# Substitutions in a nanobody directed against a plasmid maintenance system killer protein

The target was a bacterial plasmid maintenance system killer protein.

Target sequence: MRLEFAKAELRSLWEVEKFRIKGLDPEAVTAYRKKVNLLQAASSEVELRNFRALNLEKLKGDRQGQYSIRLTRKWRLILQFKTDHEGRVVVVLELCDYH

Starting nanobody, numbered sequentially along the chain: EVQLVESGGGVVQPGGSLRLSCAASGFRVSTSFLYWYRQAAGIERELIASIDYDGDTKYVDSVKGRFTISRDNSENTMYLQMNSLRAEDTGLYYCAALVNLNRDPGIFPFKLYWGQGTLVTVSS

Folding the sequences together gives this model.
Amino acid sequence: MRLEFAKAELRSLWEVEKFRIKGLDPEAVTAYRKKVNLLQAASSEVELRNFRALNLEKLKGDRQGQYSIRLTRKWRLILQFKTDHEGRVVVVLELCDYH
Amino acid sequence: EVQLVESGGGVVQPGGSLRLSCAASGFRVSTSFLYWYRQAAGIERELIASIDYDGDTKYVDSVKGRFTISRDNSENTMYLQMNSLRAEDTGLYYCAALVNLNRDPGIFPFKLYWGQGTLVTVSS
């Protein structure tokens, strides 16, 4: 899928090797980059559901229409999926600290 | 020049085994994310397995426990060991790589490279 990023820092975290976000531990940075690479490699969210280790979950309530994948025990990545004239797009929305 | 060449496809009976190879040139498999895709007739190409540069593997549920992705860094080659093959496994199998072109320090590669595919037929 083509990648879009809701924030410039999320794109930089993926593209720039030494870029860091305050409070985001090295394990979570590594997981973020690896799983964003997998999002790029997959053709749709239907395909991503077939990777059980991602823990792709459809969110409810205030996040209805959004999805999450697990990065670490503490961190999740919030996603949105859309289709445009060039095909399926995954939007990387935010990093979320889950207890 | 980055190149990926699949081999090892063929005709096999249900329950049989097959090993696919993906020979890489122009980059090192040891520093890349590597993927296997398959495409059945009339269906979009699907991602079925990945191996990252740390050797961590991921599989779709339909092949987990039956297929094993691996690599040989000395031969610069990726493999897909396919066991317990089923009729629904029939299709074209493609290897792909997200190549790490770390020649621009501090910038990760964003280009996915594809092989030409190898045909696997599970006779039913």
């Amino acid at each position: 899928m083509r990648l879009e990023f809701a924030k410039a820092e999320l794109r930089s975290l993926w593209e720039v090797e030494k870029f860091r976000i305050k409070g985001l531990d090295p394990e979570a940075v590594t997981a973020y980059r690896k799983k964003v690479n997998l999002l790029q490699a997959a053709s749709s969210e239907v395909e991503l559901r077939n990777f059980r280790a991602l823990n792709l979950e459809k969110l409810k309530g205030d996040r209805q229409g959004q999805y999450s994948i697990r990065l670490t025990r503490k961190w999740r990545l919030i996603l949105q999926f859309k289709t445009d004239h060039e095909g399926r797009v995954v939007v990387v929305l935010e990093l979320c600290d889950y207890h | 020049e980055v190149q990926l060449v699949e081999s090892g496809g063929g005709v096999v009976q249900p329950g049989g085994s097959l090993r696919l190879s993906c020979a890489a040139s122009g980059f090192r498999v040891s520093t890349s994310f590597l993927y296997w895709y398959r495409q059945a007739a009339g269906i979009e190409r699907e991602l079925i397995a990945s191996i990252d540069y740390d050797g961590d593997t991921k599989y779709v549920d339909s092949v987990k426990g039956r297929f094993t992705i691996s690599r040989d860094n000395s031969e610069n080659t990726m493999y897909l060991q396919m066991n317990s093959l089923r009729a629904e496994d029939t299709g074209l199998y493609y290897c792909a790589a997200l190549v790490n072109l770390n020649r621009d320090p501090g910038i990760f590669p964003f280009k996915l490279y594809w092989g030409q595919g190898t045909l696997v037929t599970v006779s039913s």

All structures were computer models, and the effects on binding were predicted from them rather than measured.

## 1. D54E and N102H

The first mutant combined D54E with N102H and left predicted binding essentially unchanged from the starting design, which remained the reference. In CDR2, glutamate kept the salt bridge that aspartate had made with target K34, suggesting that either acid could reach the lysine. Position 102 in CDR3 had no steady target contact before or after. A new hydrogen bond from the backbone of binder R45 to target S43 brought no evident benefit.

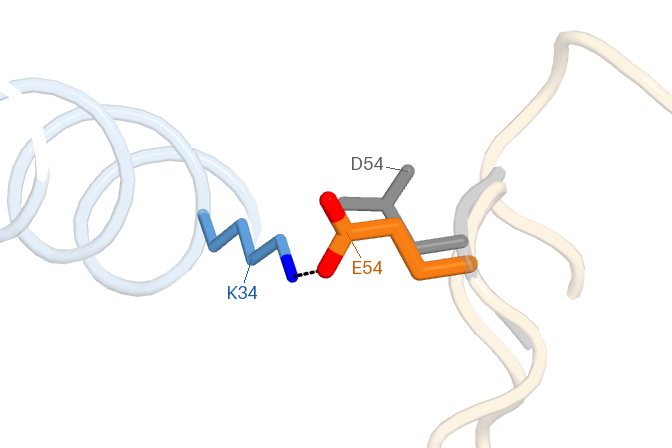
D54E beside target K34, with the old side chain in gray, the new one in orange and the target in blue. These views use one predicted model apiece and draw its polar contacts as dashes; the discussion ignores those that don't recur across predictions.

## 2. D54Y and F108K

Against the target, the mutant carrying D54Y and F108K was predicted to perform far worse than the reference. Binder D54 had paired with target K34, while F108 in CDR3 had shared a backbone hydrogen bond with target E15 and rested against E15, E17 and R33. The mutant could not be placed reliably on the target, so its contacts were unknown. Losing the charge at position 54 may have contributed, but the two effects could not be separated.

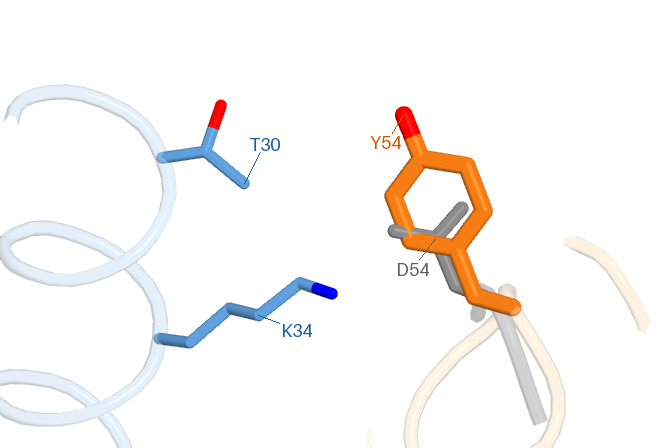
D54Y near target T30 and K34, with the mutant laid onto the earlier design's pose.

## 3. Y59I

Y59I in the binder, when compared with the reference, produced equivalent predicted binding and was not retained. Tyrosine and isoleucine at this CDR2 position both only grazed target N50 and F51, so the ring probably had little to contribute to the interface.

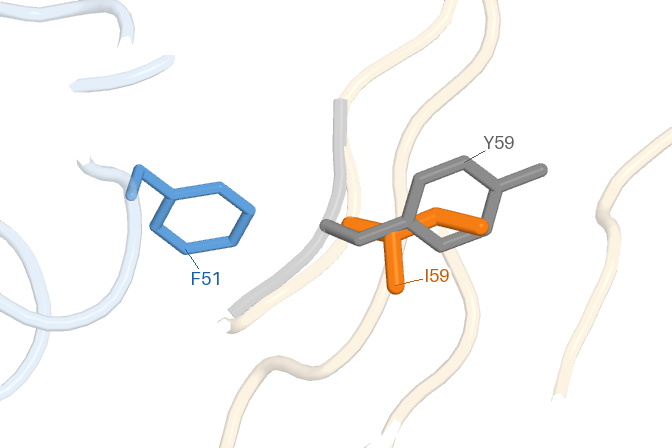
Y59I shown with target F51.

## 4. L98Q and F110W

Predicted affinity after L98Q and F110W stood far above that of the reference, and both CDR3 substitutions were carried forward. L98 had simply packed against target N37. Glutamine preserved that packing and added hydrogen bonds to the backbone of N37 and to target Q40, which a hydrocarbon side chain cannot form.

At position 110, phenylalanine had lain against target W14, whereas the larger tryptophan spanned both W14 and N37. A closer polar match and broader packing on this helical surface plausibly explained the gain, although the share due to each substitution was unresolved.

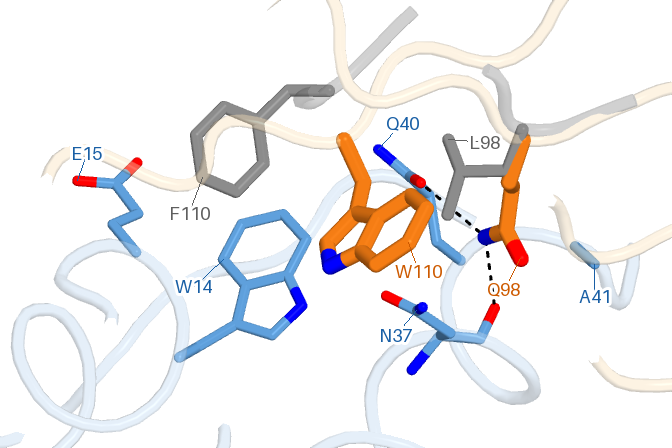
L98Q and F110W among target W14, E15, N37, Q40 and A41.

## 5. K58L

K58L made for a better predicted binder, and this mutant became the reference. Both side chains at this CDR2 position packed against target F51, but leucine offered the aromatic ring a compact, uncharged partner that was probably less costly to shield from water. Nearby, binder D61 in the framework gained a backbone-to-backbone hydrogen bond with target N50.

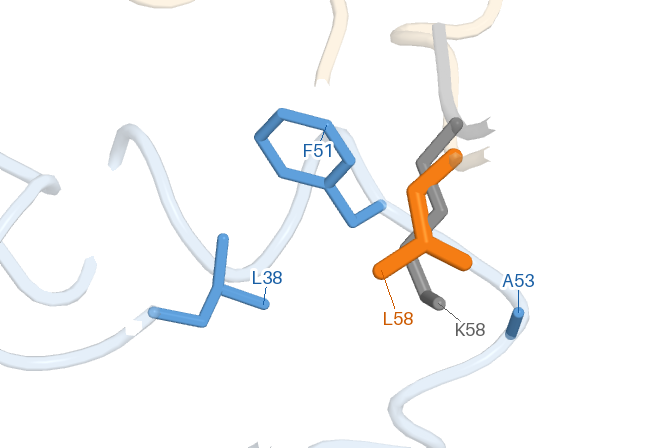
K58L with target L38, F51 and A53.

## 6. L101I

The next substitution, L101I, did not appreciably change predicted binding and was not kept. Neither isomer at this CDR3 position held a steady contact with the target, consistent with the indifference to side-chain branching. Binder L47 lost its packing against target E47 at no apparent cost.

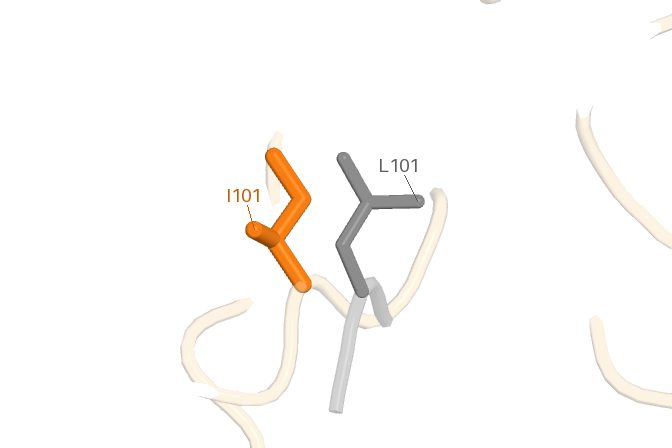
L101I, with no target residue close enough to be drawn.

## 7. F33Y and L58F

The mutant with F33Y and L58F performed far worse than the reference in the predictions. In CDR1, tyrosine at position 33 lay against target K34 and N37, as phenylalanine had. F58 kept the contact with target F51 and extended to A53, while the backbone hydrogen bond between binder D61 and target N50 disappeared. The bulkier ring at 58 may have disturbed the local fit despite touching more of the target, though this pair alone could not establish the cause.

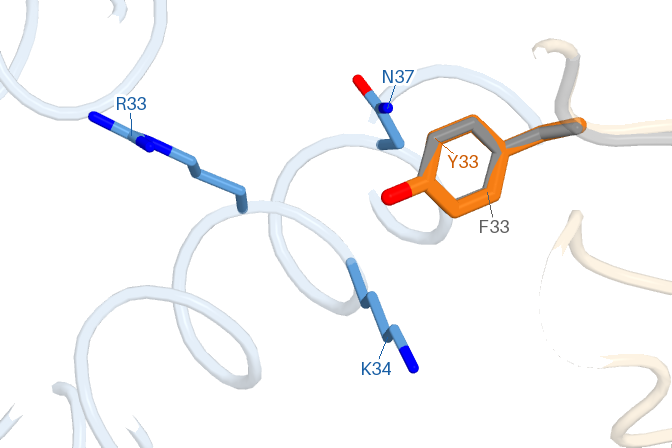
F33Y beside target R33, K34 and N37.

## 8. N102S

Compared with the reference, N102S gave equivalent computed binding and was not adopted. Serine, like asparagine and the earlier histidine, made no lasting contact with the target from this part of CDR3.

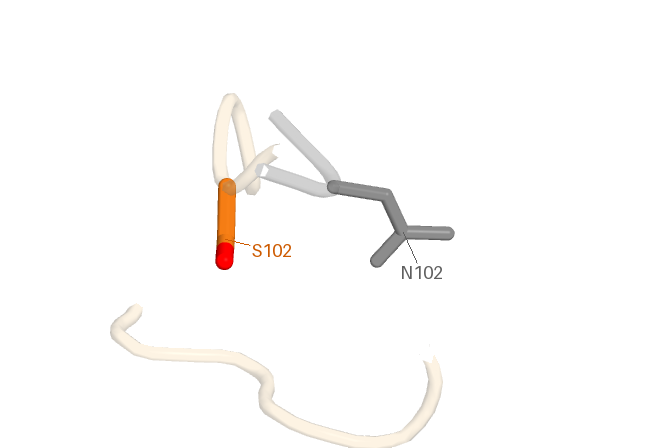
N102S, with no target residue near enough to appear.

## 9. F33Y and Y35I

Modelled affinity after F33Y and Y35I stood level with that of the reference, which was kept. Y33 again preserved the packing against target K34 and N37, while isoleucine at CDR1 position 35 only brushed target A41, on which tyrosine had rested. Binder L58 gained contact with target L38, whereas binder L47 lost its packing against target A42 and E47, and binder Y53 its packing against target K34.

Unless Y35I had compensated for it, F33Y appeared to be tolerated. This made L58F the likelier source of the loss in mutant 7.

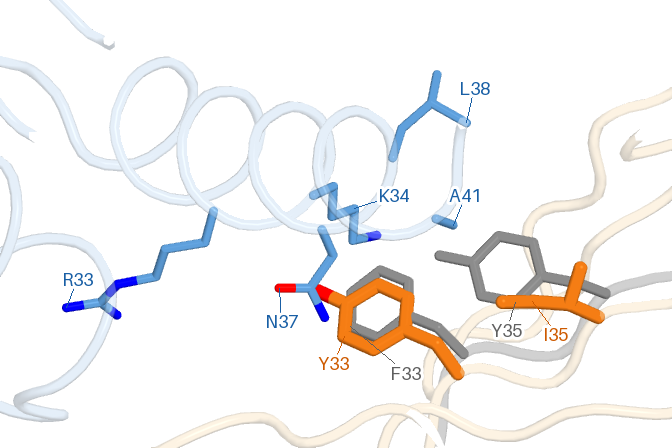
F33Y and Y35I with target R33, K34, N37, L38 and A41.

## 10. L58Y and G106H

Together, L58Y and G106H made for a worse predicted binder than the reference. Tyrosine at 58 touched target F51 and A53, where leucine had packed on F51 alone. In CDR3, H106 kept glycine's backbone hydrogen bond with target E17 and added contact with target K18. An aromatic residue at 58 had again accompanied a loss, suggesting that this site suited a smaller side chain, although neither ring was tested alone.

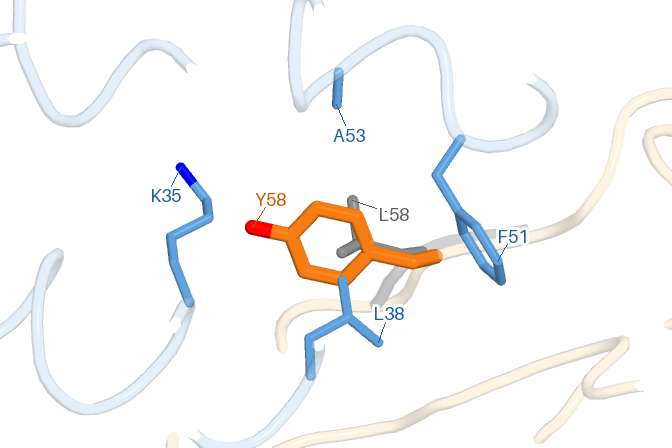
L58Y near target K35, L38, F51 and A53.

## 11. F108D

The following mutant carried F108D, which left predicted binding about the same and was not retained. Aspartate gave up phenylalanine's backbone hydrogen bond with target E15 and its packing against E17. It instead formed a salt bridge with target R11 and touched W14, while lying close to the like charge of E15. These gains and losses may have roughly cancelled.

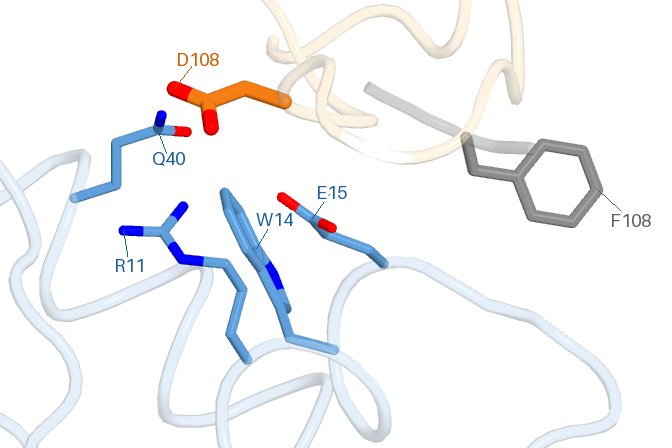
F108D with target R11, W14, E15 and Q40, the old binder being laid onto the new pose.

## 12. Y53F

Against the target, the Y53F mutant was predicted to perform on par with the reference, which stayed in place. Either ring at this CDR2 position packed against target K34, so the tyrosine hydroxyl appeared dispensable.

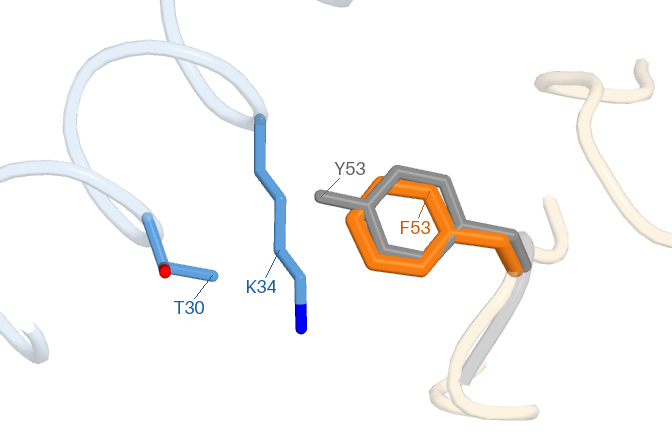
Y53F beside target T30 and K34.

## 13. F108R

F108R produced computed binding equivalent to that of the reference and was not carried forward. Arginine preserved the backbone hydrogen bond with target E15 and the packing against E17, and added a salt bridge to E17. The cost of drawing both charges out of water may have offset their attraction. Tolerance of a positive charge here also pointed to D54Y as the more probable liability in mutant 2.

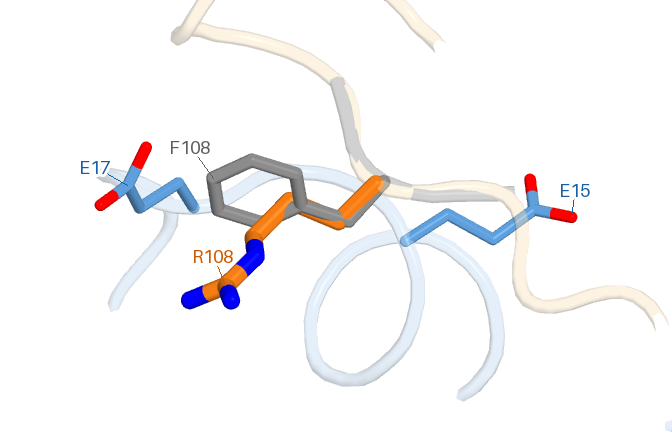
F108R with target E15 and E17.

## 14. Q98D

Predicted affinity after Q98D fell below that of the reference. The shorter, charged aspartate scarcely reached target N37 and Q40, losing glutamine's hydrogen bonds to both. Binder W110 also ceased to pack against target N37, as did binder L47 against target A42, and a new contact between binder R103 and target W14 did not make up the difference. Polarity alone thus seemed insufficient at position 98, where the length and hydrogen-bond donor of glutamine probably mattered.

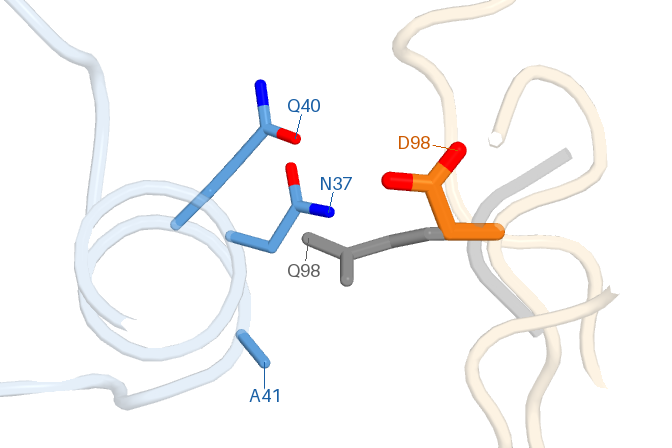
Q98D near target N37, Q40 and A41.

## 15. P109R

P109R yielded a better binder in the predictions, and the mutant became the new reference. Proline at this CDR3 position had only skimmed target E15, and arginine had no steady partner, so their own contacts did not explain the gain. The neighbouring binder residue F108 regained its packing against target R33, perhaps because removing the rigid proline allowed the loop to settle differently.

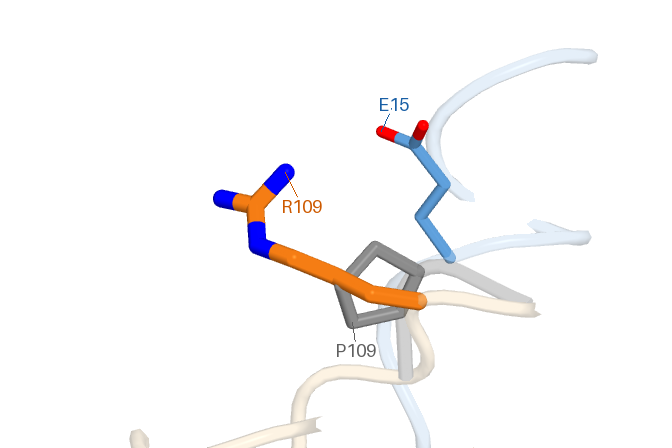
P109R shown with target E15.

## 16. G106H

G106H was then examined alone; it made no clear difference to predicted binding and was not kept. The backbone hydrogen bond with target E17 persisted, and histidine added packing and a further hydrogen bond to that residue. Binder R109 also formed a salt bridge with target E15, yet these additions brought no net advantage. Although the reference had since changed, the result supported L58Y as the cause of the decline in mutant 10.

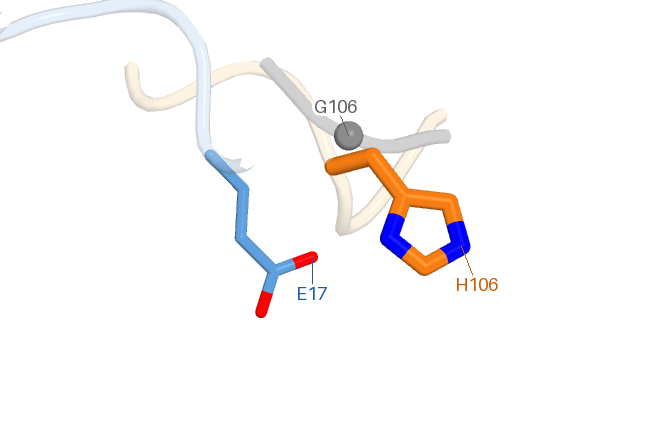
G106H beside target E17.

## 17. F108Y

The F108Y mutant performed on par with the reference in the modelling and did not replace it. Tyrosine reproduced phenylalanine's backbone hydrogen bond with target E15 and its packing against E15, E17 and R33. The added hydroxyl found no hydrogen-bonding partner on the target.

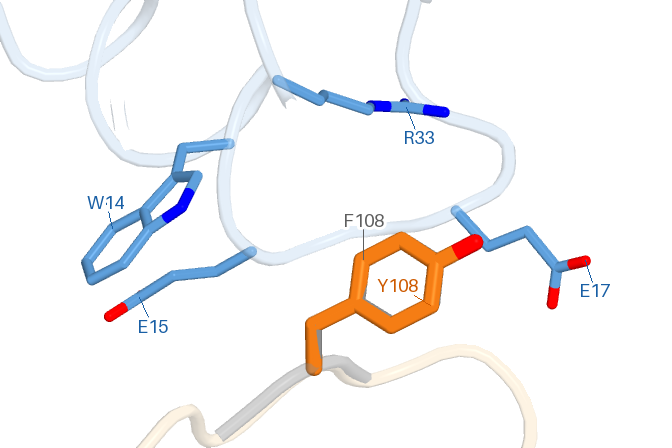
F108Y among target W14, E15, E17 and R33.

## 18. W110N

W110N, when compared with the reference, produced looser predicted binding. Tryptophan's packing against target W14 and N37 gave way to a hydrogen bond with N37 and another from the binder backbone to target Q40. Binder Y35 also gained a hydrogen bond to the backbone of target N37. These polar contacts apparently could not replace the broad surface of the indole ring.

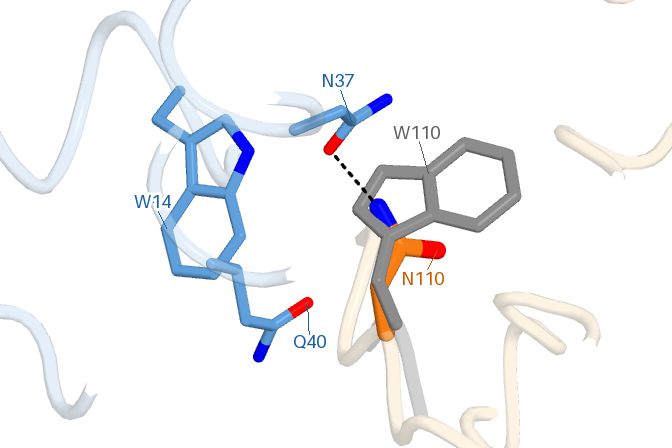
W110N with target W14, N37 and Q40.

## The final design and the preferences of the target

The best-ranked design carried K58L, L98Q, P109R and F110W. It was predicted to bind far better than the starting nanobody, and its interface was modelled with confidence.

Final sequence: EVQLVESGGGVVQPGGSLRLSCAASGFRVSTSFLYWYRQAAGIERELIASIDYDGDTLYVDSVKGRFTISRDNSENTMYLQMNSLRAEDTGLYYCAAQVNLNRDPGIFRWKLYWGQGTLVTVSS

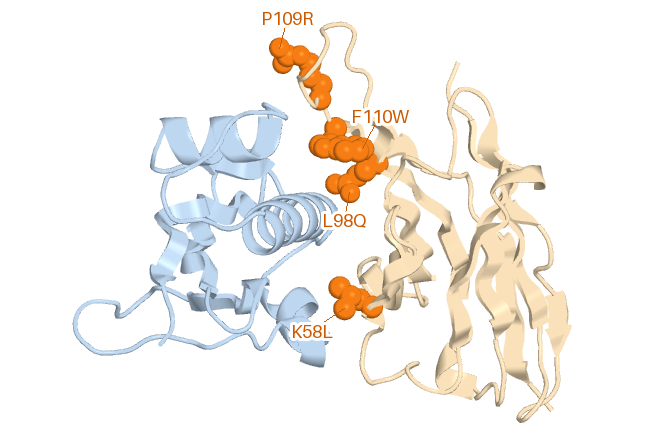
The whole final complex, with the target in pale blue, the binder in pale orange and the side chains that differ from the start as orange spheres.

The predictions favored a binder that met the target's helical surface with both polar and aromatic groups: glutamine at 98 to hydrogen-bond with target N37 and Q40, and tryptophan at 110 to cover target W14 and N37. Beside target F51, they favored a compact, nonpolar leucine at 58. Arginine was preferred to proline at 109, possibly through an effect on loop shape.

The remaining interface rested largely on binder D52, D54 and D56, whose negative charges surrounded target K34, with the rings of binder F33 and Y53 alongside. Framework residues Y37, L47, V60 and D61 engaged the target between A41 and R52, although these were never varied. Binder positions 59, 101 and 102 tolerated the substitutions tried, as did 106 and 108 when changed singly, and extra contacts there brought no predicted gain.

The predictions argued against short polar replacements at 98 and 110 and, on the evidence of paired substitutions only, against aromatic rings at 58 or in place of the acid at 54. Overall, they favored side chains matched in size and chemistry to their site over those that merely added contacts.